# Side-chain swaps in a minibinder against NimA

The target is the Chitinophaga nitroimidazole reductase NimA, of the pyridoxamine 5'-phosphate oxidase superfamily.

Target sequence: MLGNLLPEQIEDILTRHVTGRIGCTDGQQPYIVPVSYAYNGTYLVAHSKPGLKIDIMRKNAAVCFEVDEIDDLVNWRSVLVRGRYQEVTDPREKYYLMKFLVGHLQQYHASELAVLNEMSKGLDIQGEAPPIIRPIVFKITVIEKTGRYEKGMTGHGMAES

Starting binder sequence: RRRRRRILRRLRRILRIYQKLSDKYAKSDNIEDYMEFNFNVMLDFIEVTSELDDDDDDDDEEIKEEIEKIREFFSKGLEETEKKLEEEKQ

Structure prediction before any mutation:
Amino acid sequence: MLGNLLPEQIEDILTRHVTGRIGCTDGQQPYIVPVSYAYNGTYLVAHSKPGLKIDIMRKNAAVCFEVDEIDDLVNWRSVLVRGRYQEVTDPREKYYLMKFLVGHLQQYHASELAVLNEMSKGLDIQGEAPPIIRPIVFKITVIEKTGRYEKGMTGHGMAES
Amino acid sequence: RRRRRRILRRLRRILRIYQKLSDKYAKSDNIEDYMEFNFNVMLDFIEVTSELDDDDDDDDEEIKEEIEKIREFFSKGLEETEKKLEEEKQ
Repeated sequence: MLGNLLPEQIEDILTRHVTGRIGCTDGQQPYIVPVSYAYNGTYLVAHSKPGLKIDIMRKNAAVCFEVDEIDDLVNWRSVLVRGRYQEVTDPREKYYLMKFLVGHLQQYHASELAVLNEMSKGLDIQGEAPPIIRPIVFKITVIEKTGRYEKGMTGHGMAES
Repeated sequence: RRRRRRILRRLRRILRIYQKLSDKYAKSDNIEDYMEFNFNVMLDFIEVTSELDDDDDDDDEEIKEEIEKIREFFSKGLEETEKKLEEEKQ
């Protein structure tokens, strides 16, 4: 069975995950990358070092975001967010959003945290004060959320045999 | 397990960094440096503990002890940061 997720199912999936994918474009080429995020019921919070996706989103704030759960070929659900990039520059707001993001990430010990490697390596090396890296903190404000699912017979389509 | 020893060593390094540098950054006039110190240490901690997400490692008392010490330092770091932010608000 194929269908649309209910609003509460969309909220649940957005809330339970820590890694999704951002799509952005400067009008010529689409660019899609994974991102660690947290959803607070209203918008998404993420952080990034400077780079291509930040440059693209600063020029064109229209973005999309996707997260999914895939059990097998016929049992999956996927959420798509249309939204806008909004960079956070106020130090106080940046603090509370980072606190929220890090608090969310702490709840998840699974392999879903693989995208954090860039930040952590700066602290490990010499026991001296590491270089201070000030990441870009941003929101994705939500314009639209949609979700799709498939729910079928597990294992081999017993309903057909 | 060799993975367990590597994880414990990394946790001890994180705790050592906190113990050695937390007072230096807490006394800094630059609140953003203190914020970034605390969050960077916590991100390293999360990366290391993500490797523990199997039942094999849950019962290791040495690992549990190091984790709790690091969480206490981070909680104190957040309290200090919030205090500094309130002081700058006036």

All structures and binding outcomes here are computational estimates, and none has been measured.

## T81E

T81, in the binder's third helix, rests against target Y95. The prediction is that T81E greatly weakens binding. The mutant has no reliable docked structure, perhaps because a carboxylate is costly to bury against an aromatic ring. The starting design remains the template, the best design so far and the basis for the next swap.

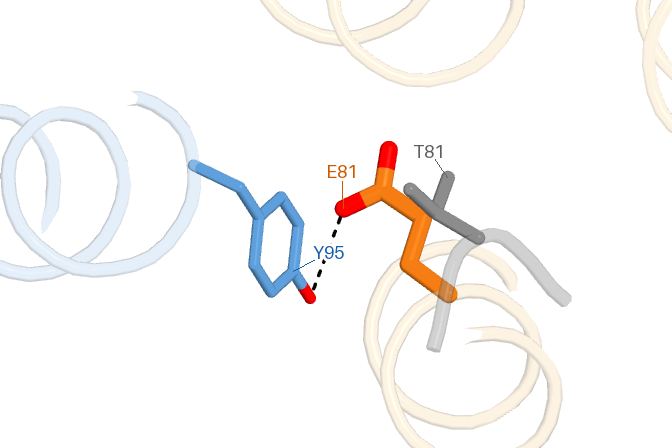
T81E beside target Y95, with the old side chain in gray, the new one in orange and the target's residues in blue. Only one of the repeated predictions is pictured each time, with dashes for its possible hydrogen bonds; a bond that most other predictions lack is treated as absent in the text.

## F39Y/L43I

In the binder's second helix, F39 lies against target Y95, M98, K99 and V102, while L43 grazes H47, V102, L105, L116, M119 and S120. This mutant is expected to lose much of its affinity and is set aside. Its placement is uncertain. Either an added hydroxyl or a β-branched side chain could disturb this largely nonpolar surface.

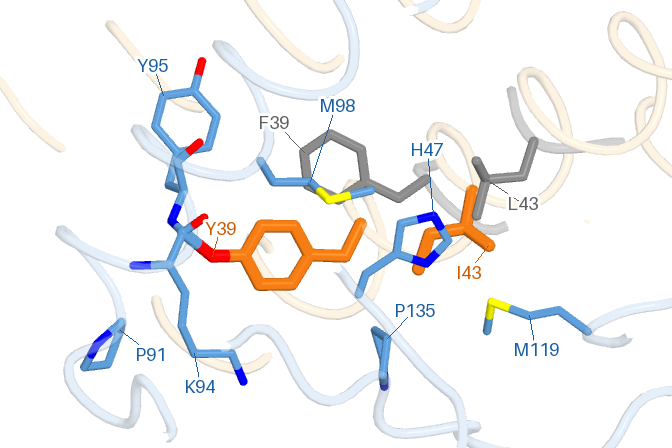
F39Y/L43I among target residues including H47, Y95, M98 and M119.

## M42H

Binder M42, also in the second helix, contacts target V102 and Q106. What M42H does, in the model, is reduce binding sharply, so methionine stays. No convincing complex emerges. A rigid, polar imidazole probably cannot mold itself to V102 as a flexible methionine can.

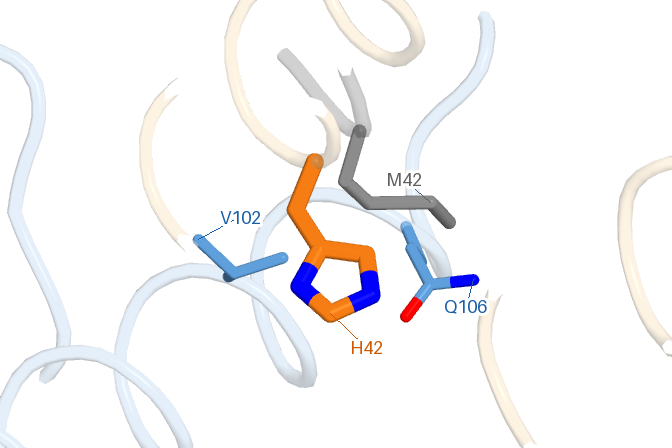
M42H, laid onto the earlier design's pose, near target V102 and Q106.

## Y25D/F39D

Y25, in the binder's first helix, touches target A129 and I132, and F39 covers the patch from Y95 to V102. The mutant is predicted to engage the target far less strongly than the template, which is retained. Its docking is unresolved. Both swaps replace a ring with a short, charged group, so lost hydrophobic contact at either site could be responsible.

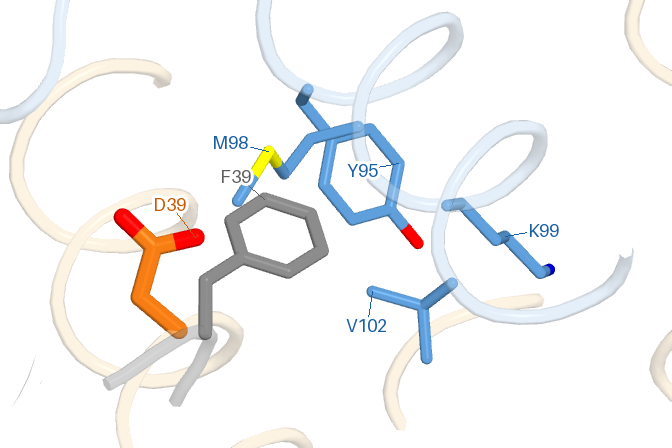
F39D with target Y95, M98, K99 and V102.

## E82S

From the third helix, binder E82 lies along target Y95, hydrogen-bonds to it and forms a salt bridge with K99. With E82S, predicted binding moves steeply downward, and glutamate stays. The model cannot place the mutant with confidence. Serine has neither the charge nor the reach of glutamate, which suggests that these interactions help anchor the helix.

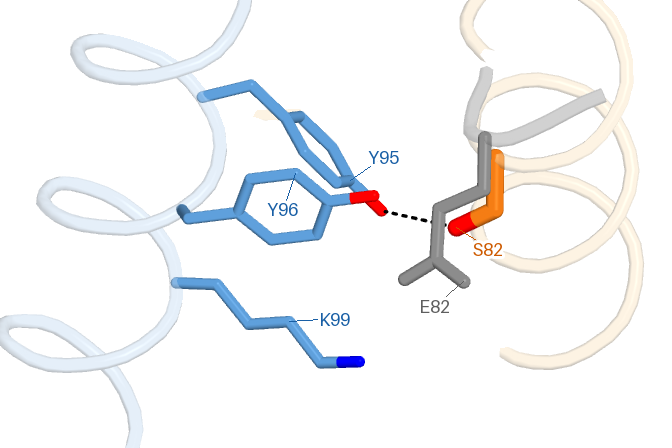
E82S near target Y95, Y96 and K99.

## D44S/E47G

These two acidic residues belong to the binder's second helix. D44 sits against target S120, and E47 brushes N117 and S120. The likely result is better binding, and this mutant becomes the template. S44 only skims S120, and G47 makes no lasting contact, so new contacts do not explain the gain. Removing charge or bulk may let the helix settle more comfortably, though the two swaps cannot be judged separately.

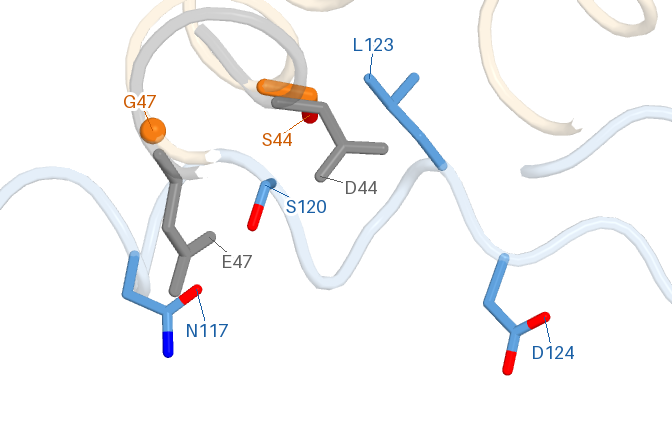
D44S/E47G near target N117, S120, L123 and D124.

## I46V

Binder I46, in the second helix, nestles against target V102, L105 and Q106. The estimate is that I46V severely weakens binding, so isoleucine stays. No dependable binding mode is found. Valine keeps the β-branch and lacks only one carbon, implying that this site needs isoleucine's full reach.

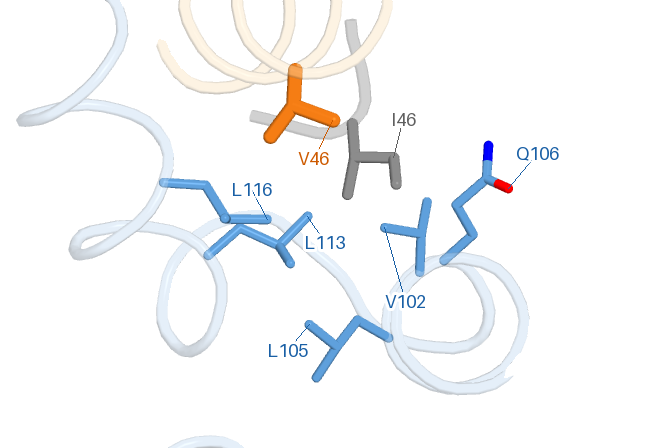
I46V facing target V102, L105, Q106, L113 and L116.

## F45Y/E82I

Binder F45, in the second helix, has no persistent target contact, whereas E82 engages target Y95 and K99. The mutant is expected to lose a great deal of affinity and is dropped. Its position on the target is undefined. Isoleucine can form neither the hydrogen bond nor the salt bridge, consistent with the E82S result, but F45Y may also disturb the binder's own packing.

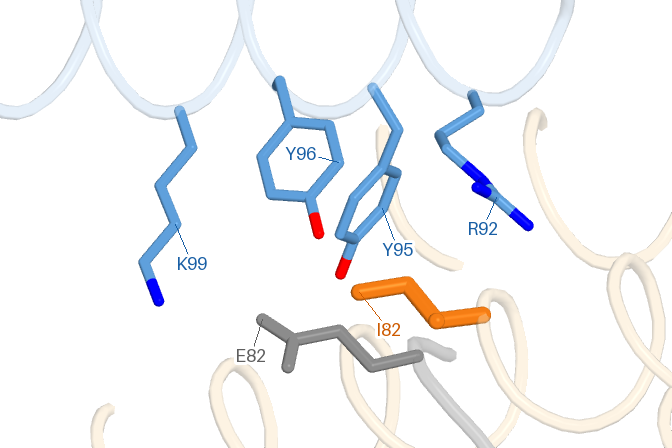
E82I beside target R92, Y95, Y96 and K99.

## S50Q/T81I

S50, late in the binder's second helix, touches target H109, A110 and L113 and makes a backbone hydrogen bond with A110. Binder T81 contacts target Y95. Together the swaps leave predicted binding about as it was, and neither is adopted. Q50 retains only the L113 contact, while I81 still meets Y95. Unless the effects cancel, position 81 appears to accept a nonpolar side chain more readily than a charged one.

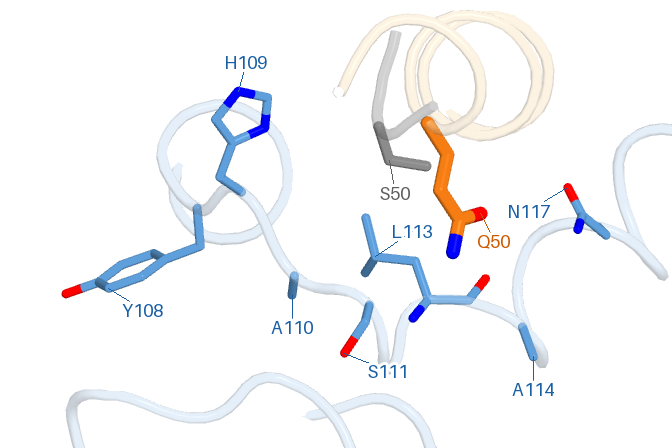
S50Q near target H109, A110, L113 and N117.

## F45L/L85V

Binder F45 has no stable contact with the target. L85, in the third helix, leans on target R92 and Y95, and its backbone hydrogen-bonds to R92. The mutant is modelled as engaging the target much more weakly than the template, which stands. It yields no trustworthy complex. Valine is shorter and less suited to helices than leucine, though losing the ring at 45 could also matter.

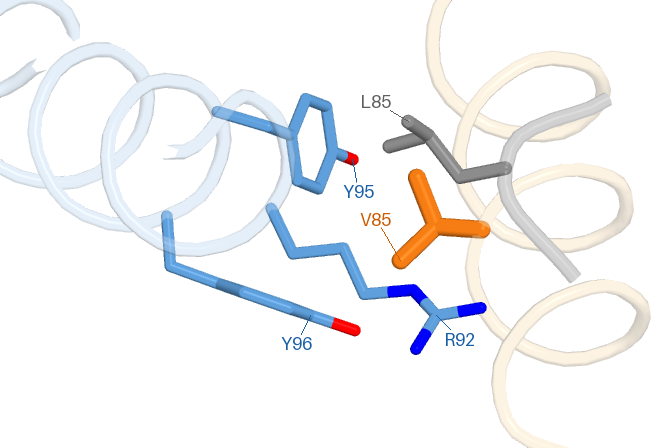
L85V with target R92, Y95 and Y96.

## L78A/L85M

Both leucines lie in the binder's third helix. L78 contacts target Y95 and K99, with a backbone hydrogen bond to Y95, and L85 contacts R92 and Y95. Computed binding falls a long way, and both leucines stay. The mutant's docking is indeterminate. Alanine removes nonpolar surface and methionine changes its shape, so either could loosen the fit around Y95.

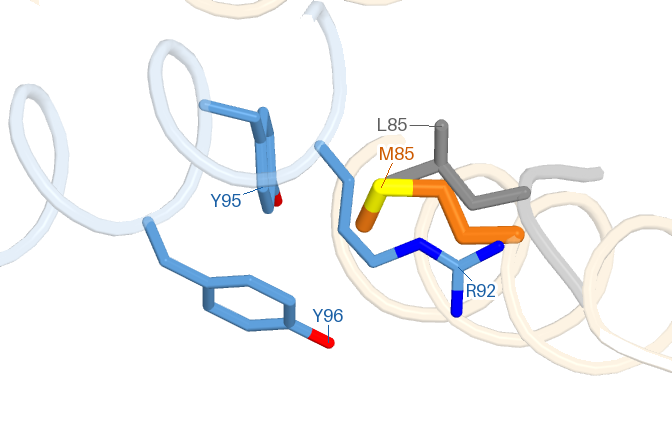
L85M next to target R92, Y95 and Y96.

## I17V/F39R

I17, in the binder's first helix, touches target L123 and I125, while F39 occupies the patch around M98 and V102. Much worse binding is likely, and the template is unchanged. No credible docked structure results. Arginine would bring a charge onto a hydrophobic surface beside target K99, although shortening I17 may contribute.

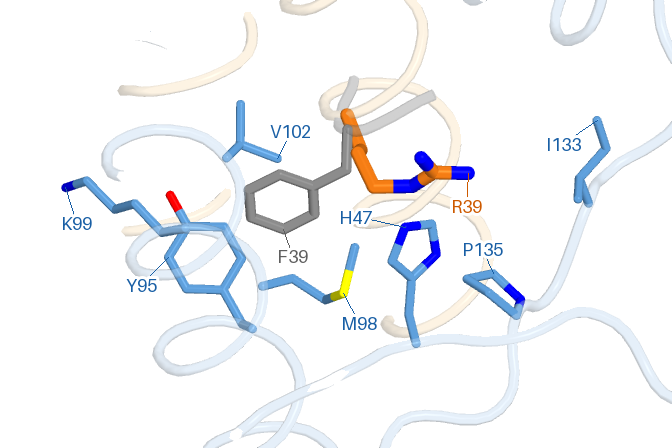
F39R among target residues including Y95, M98, K99 and V102.

## S50A

Binder S50 meets target H109, A110 and L113. The prediction is that S50A leaves binding essentially unchanged, and serine is kept. A50 only brushes H109, and a salt bridge between binder E32 and target K94 disappears. As with S50Q/T81I, contacts here thin out at little cost, suggesting that position 50 contributes little.

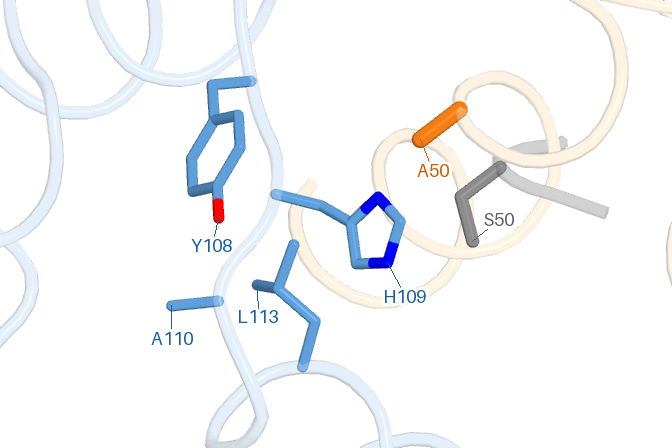
S50A near target Y108, H109, A110 and L113.

## V41Y

V41, in the binder's second helix, touches target L123. The V41Y mutant is expected to gain affinity and becomes the template. Y41 reaches both L123 and I132. Binder R10 also gains contact with L123 and hydrogen bonds to target S120, including its backbone, while binder F74 loses contact with target V102. The larger ring plausibly bridges two hydrophobic residues that valine cannot span.

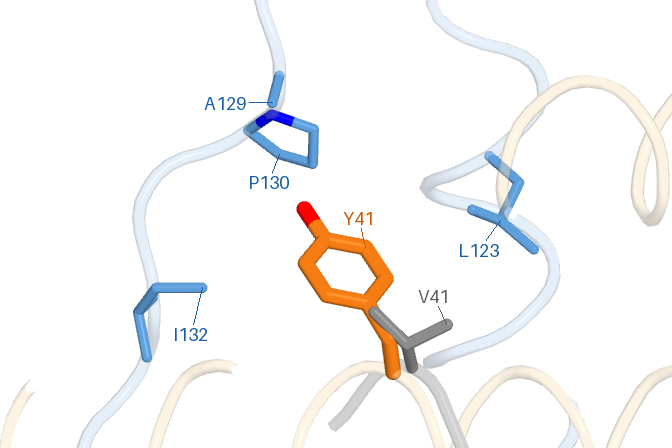
V41Y with target L123, A129, P130 and I132.

## S44G

In this template, binder S44 lightly touches target M119, S120 and L123. In the model, S44G leaves binding much as it was, so it is not carried forward. G44 still skims S120 and L123. Binder N40 gains a hydrogen bond to the backbone of target I133, while binder I46 loses contact with target V102. The serine hydroxyl seems dispensable.

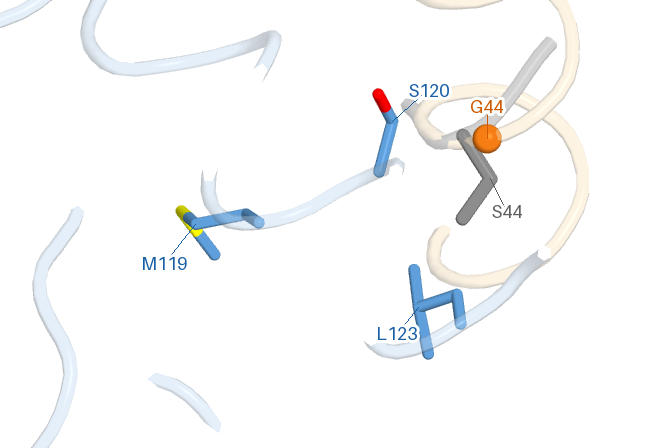
S44G beside target M119, S120 and L123.

## E36D/L43F

In the binder's second helix, E36 lies against target R134 and forms a salt bridge with it, and L43 contacts V102 and M119. The mutant is predicted to engage the target more strongly than the template and replaces it. D36 pairs with both K94 and R134 and touches P135. F43 contacts H47, M98, L101, V102, L105, L116 and M119. The ring appears to fill a pocket that leucine only partly occupies, but the extra salt bridge could also account for the gain.

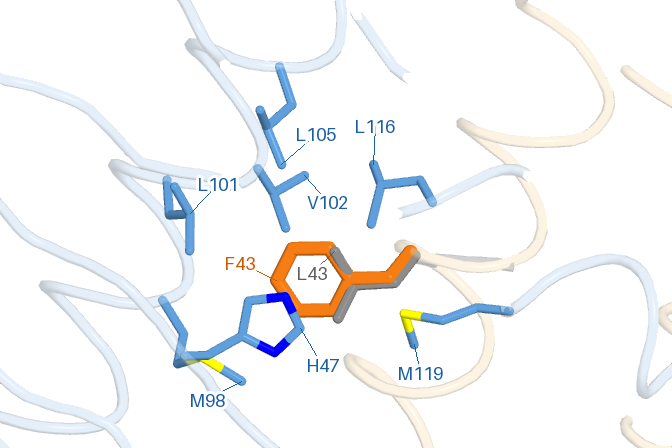
L43F surrounded by target H47, M98, L101, V102, L105, L116 and M119.

## Y41V

Binder Y41 spans target L123 and I132, and this swap restores the original valine. Predicted binding drops sharply, so tyrosine stays. V41 makes no sustained target contact. Binder R9 loses its salt bridge with target D124, and R10 loses its contact with L123 and its hydrogen bond to the S120 backbone. Binder N40 gains a hydrogen bond to the target's I133 backbone, which evidently does not compensate. The R10 contacts come and go with tyrosine, suggesting that the ring also helps seat the first helix.

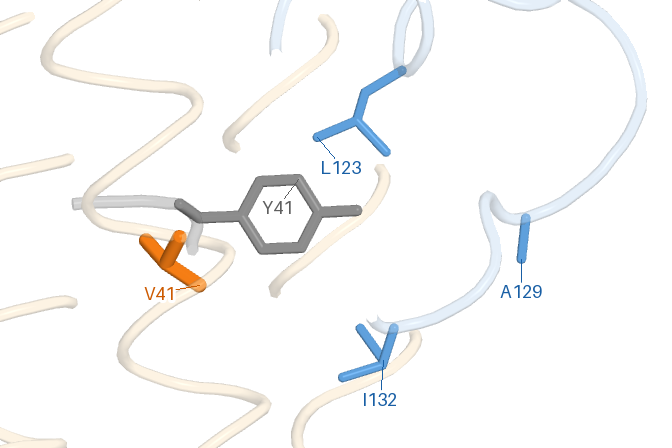
Y41V near target L123, A129 and I132.

## The resulting design

The best design carries E36D/V41Y/L43F/D44S/E47G. It is predicted to bind far better than the starting design, and its interface is modelled with confidence.

Final binder sequence: RRRRRRILRRLRRILRIYQKLSDKYAKSDNIEDYMDFNFNYMFSFIGVTSELDDDDDDDDEEIKEEIEKIREFFSKGLEETEKKLEEEKQ

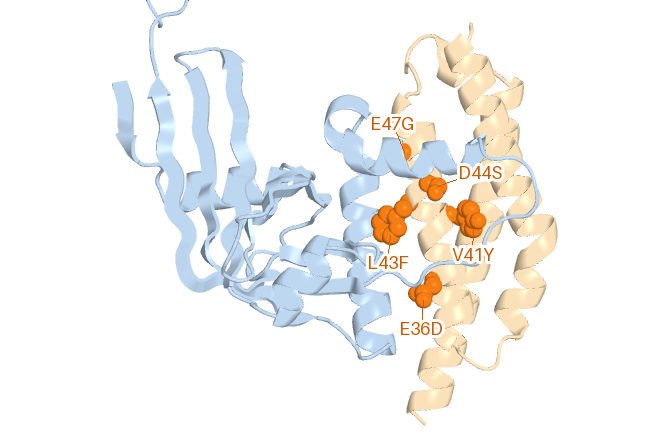
The final complex, with the target in pale blue, the binder in pale orange and the side chains that differ from the start as orange spheres.

## What the target wants from a binder

The predictions favor a hydrophobic face on the binder's second helix, built from F39, M42, F43 and I46 and centered on target V102. Histidine at 42 and valine at 46 are each enough to undo the predicted complex. Every mutant that replaces F39 fares badly, though each carries a second swap. Tyrosine at 41, bridging target L123 and I132, is the best-supported addition, since it is tested alone in both directions. Phenylalanine at 43 and aspartate at 36, the latter pairing with target K94 and R134, are supported only together.

On the third helix, the predictions favor surrounding target Y95 with uncharged side chains at binder positions 78, 81 and 85, although the two leucines are never tested singly. Position 82 appears to need glutamate's reach and charge to engage target Y95 and K99. The first helix adds R9 and R10, which pair with target D124 in the final model.

Small, neutral residues are favored at binder positions 44 and 47, taken as a pair, and position 50 is comparatively tolerant. The changes to avoid are those that put charged or polar groups into the hydrophobic contacts, shorten well-fitted nonpolar side chains, or remove the carboxylate at 82.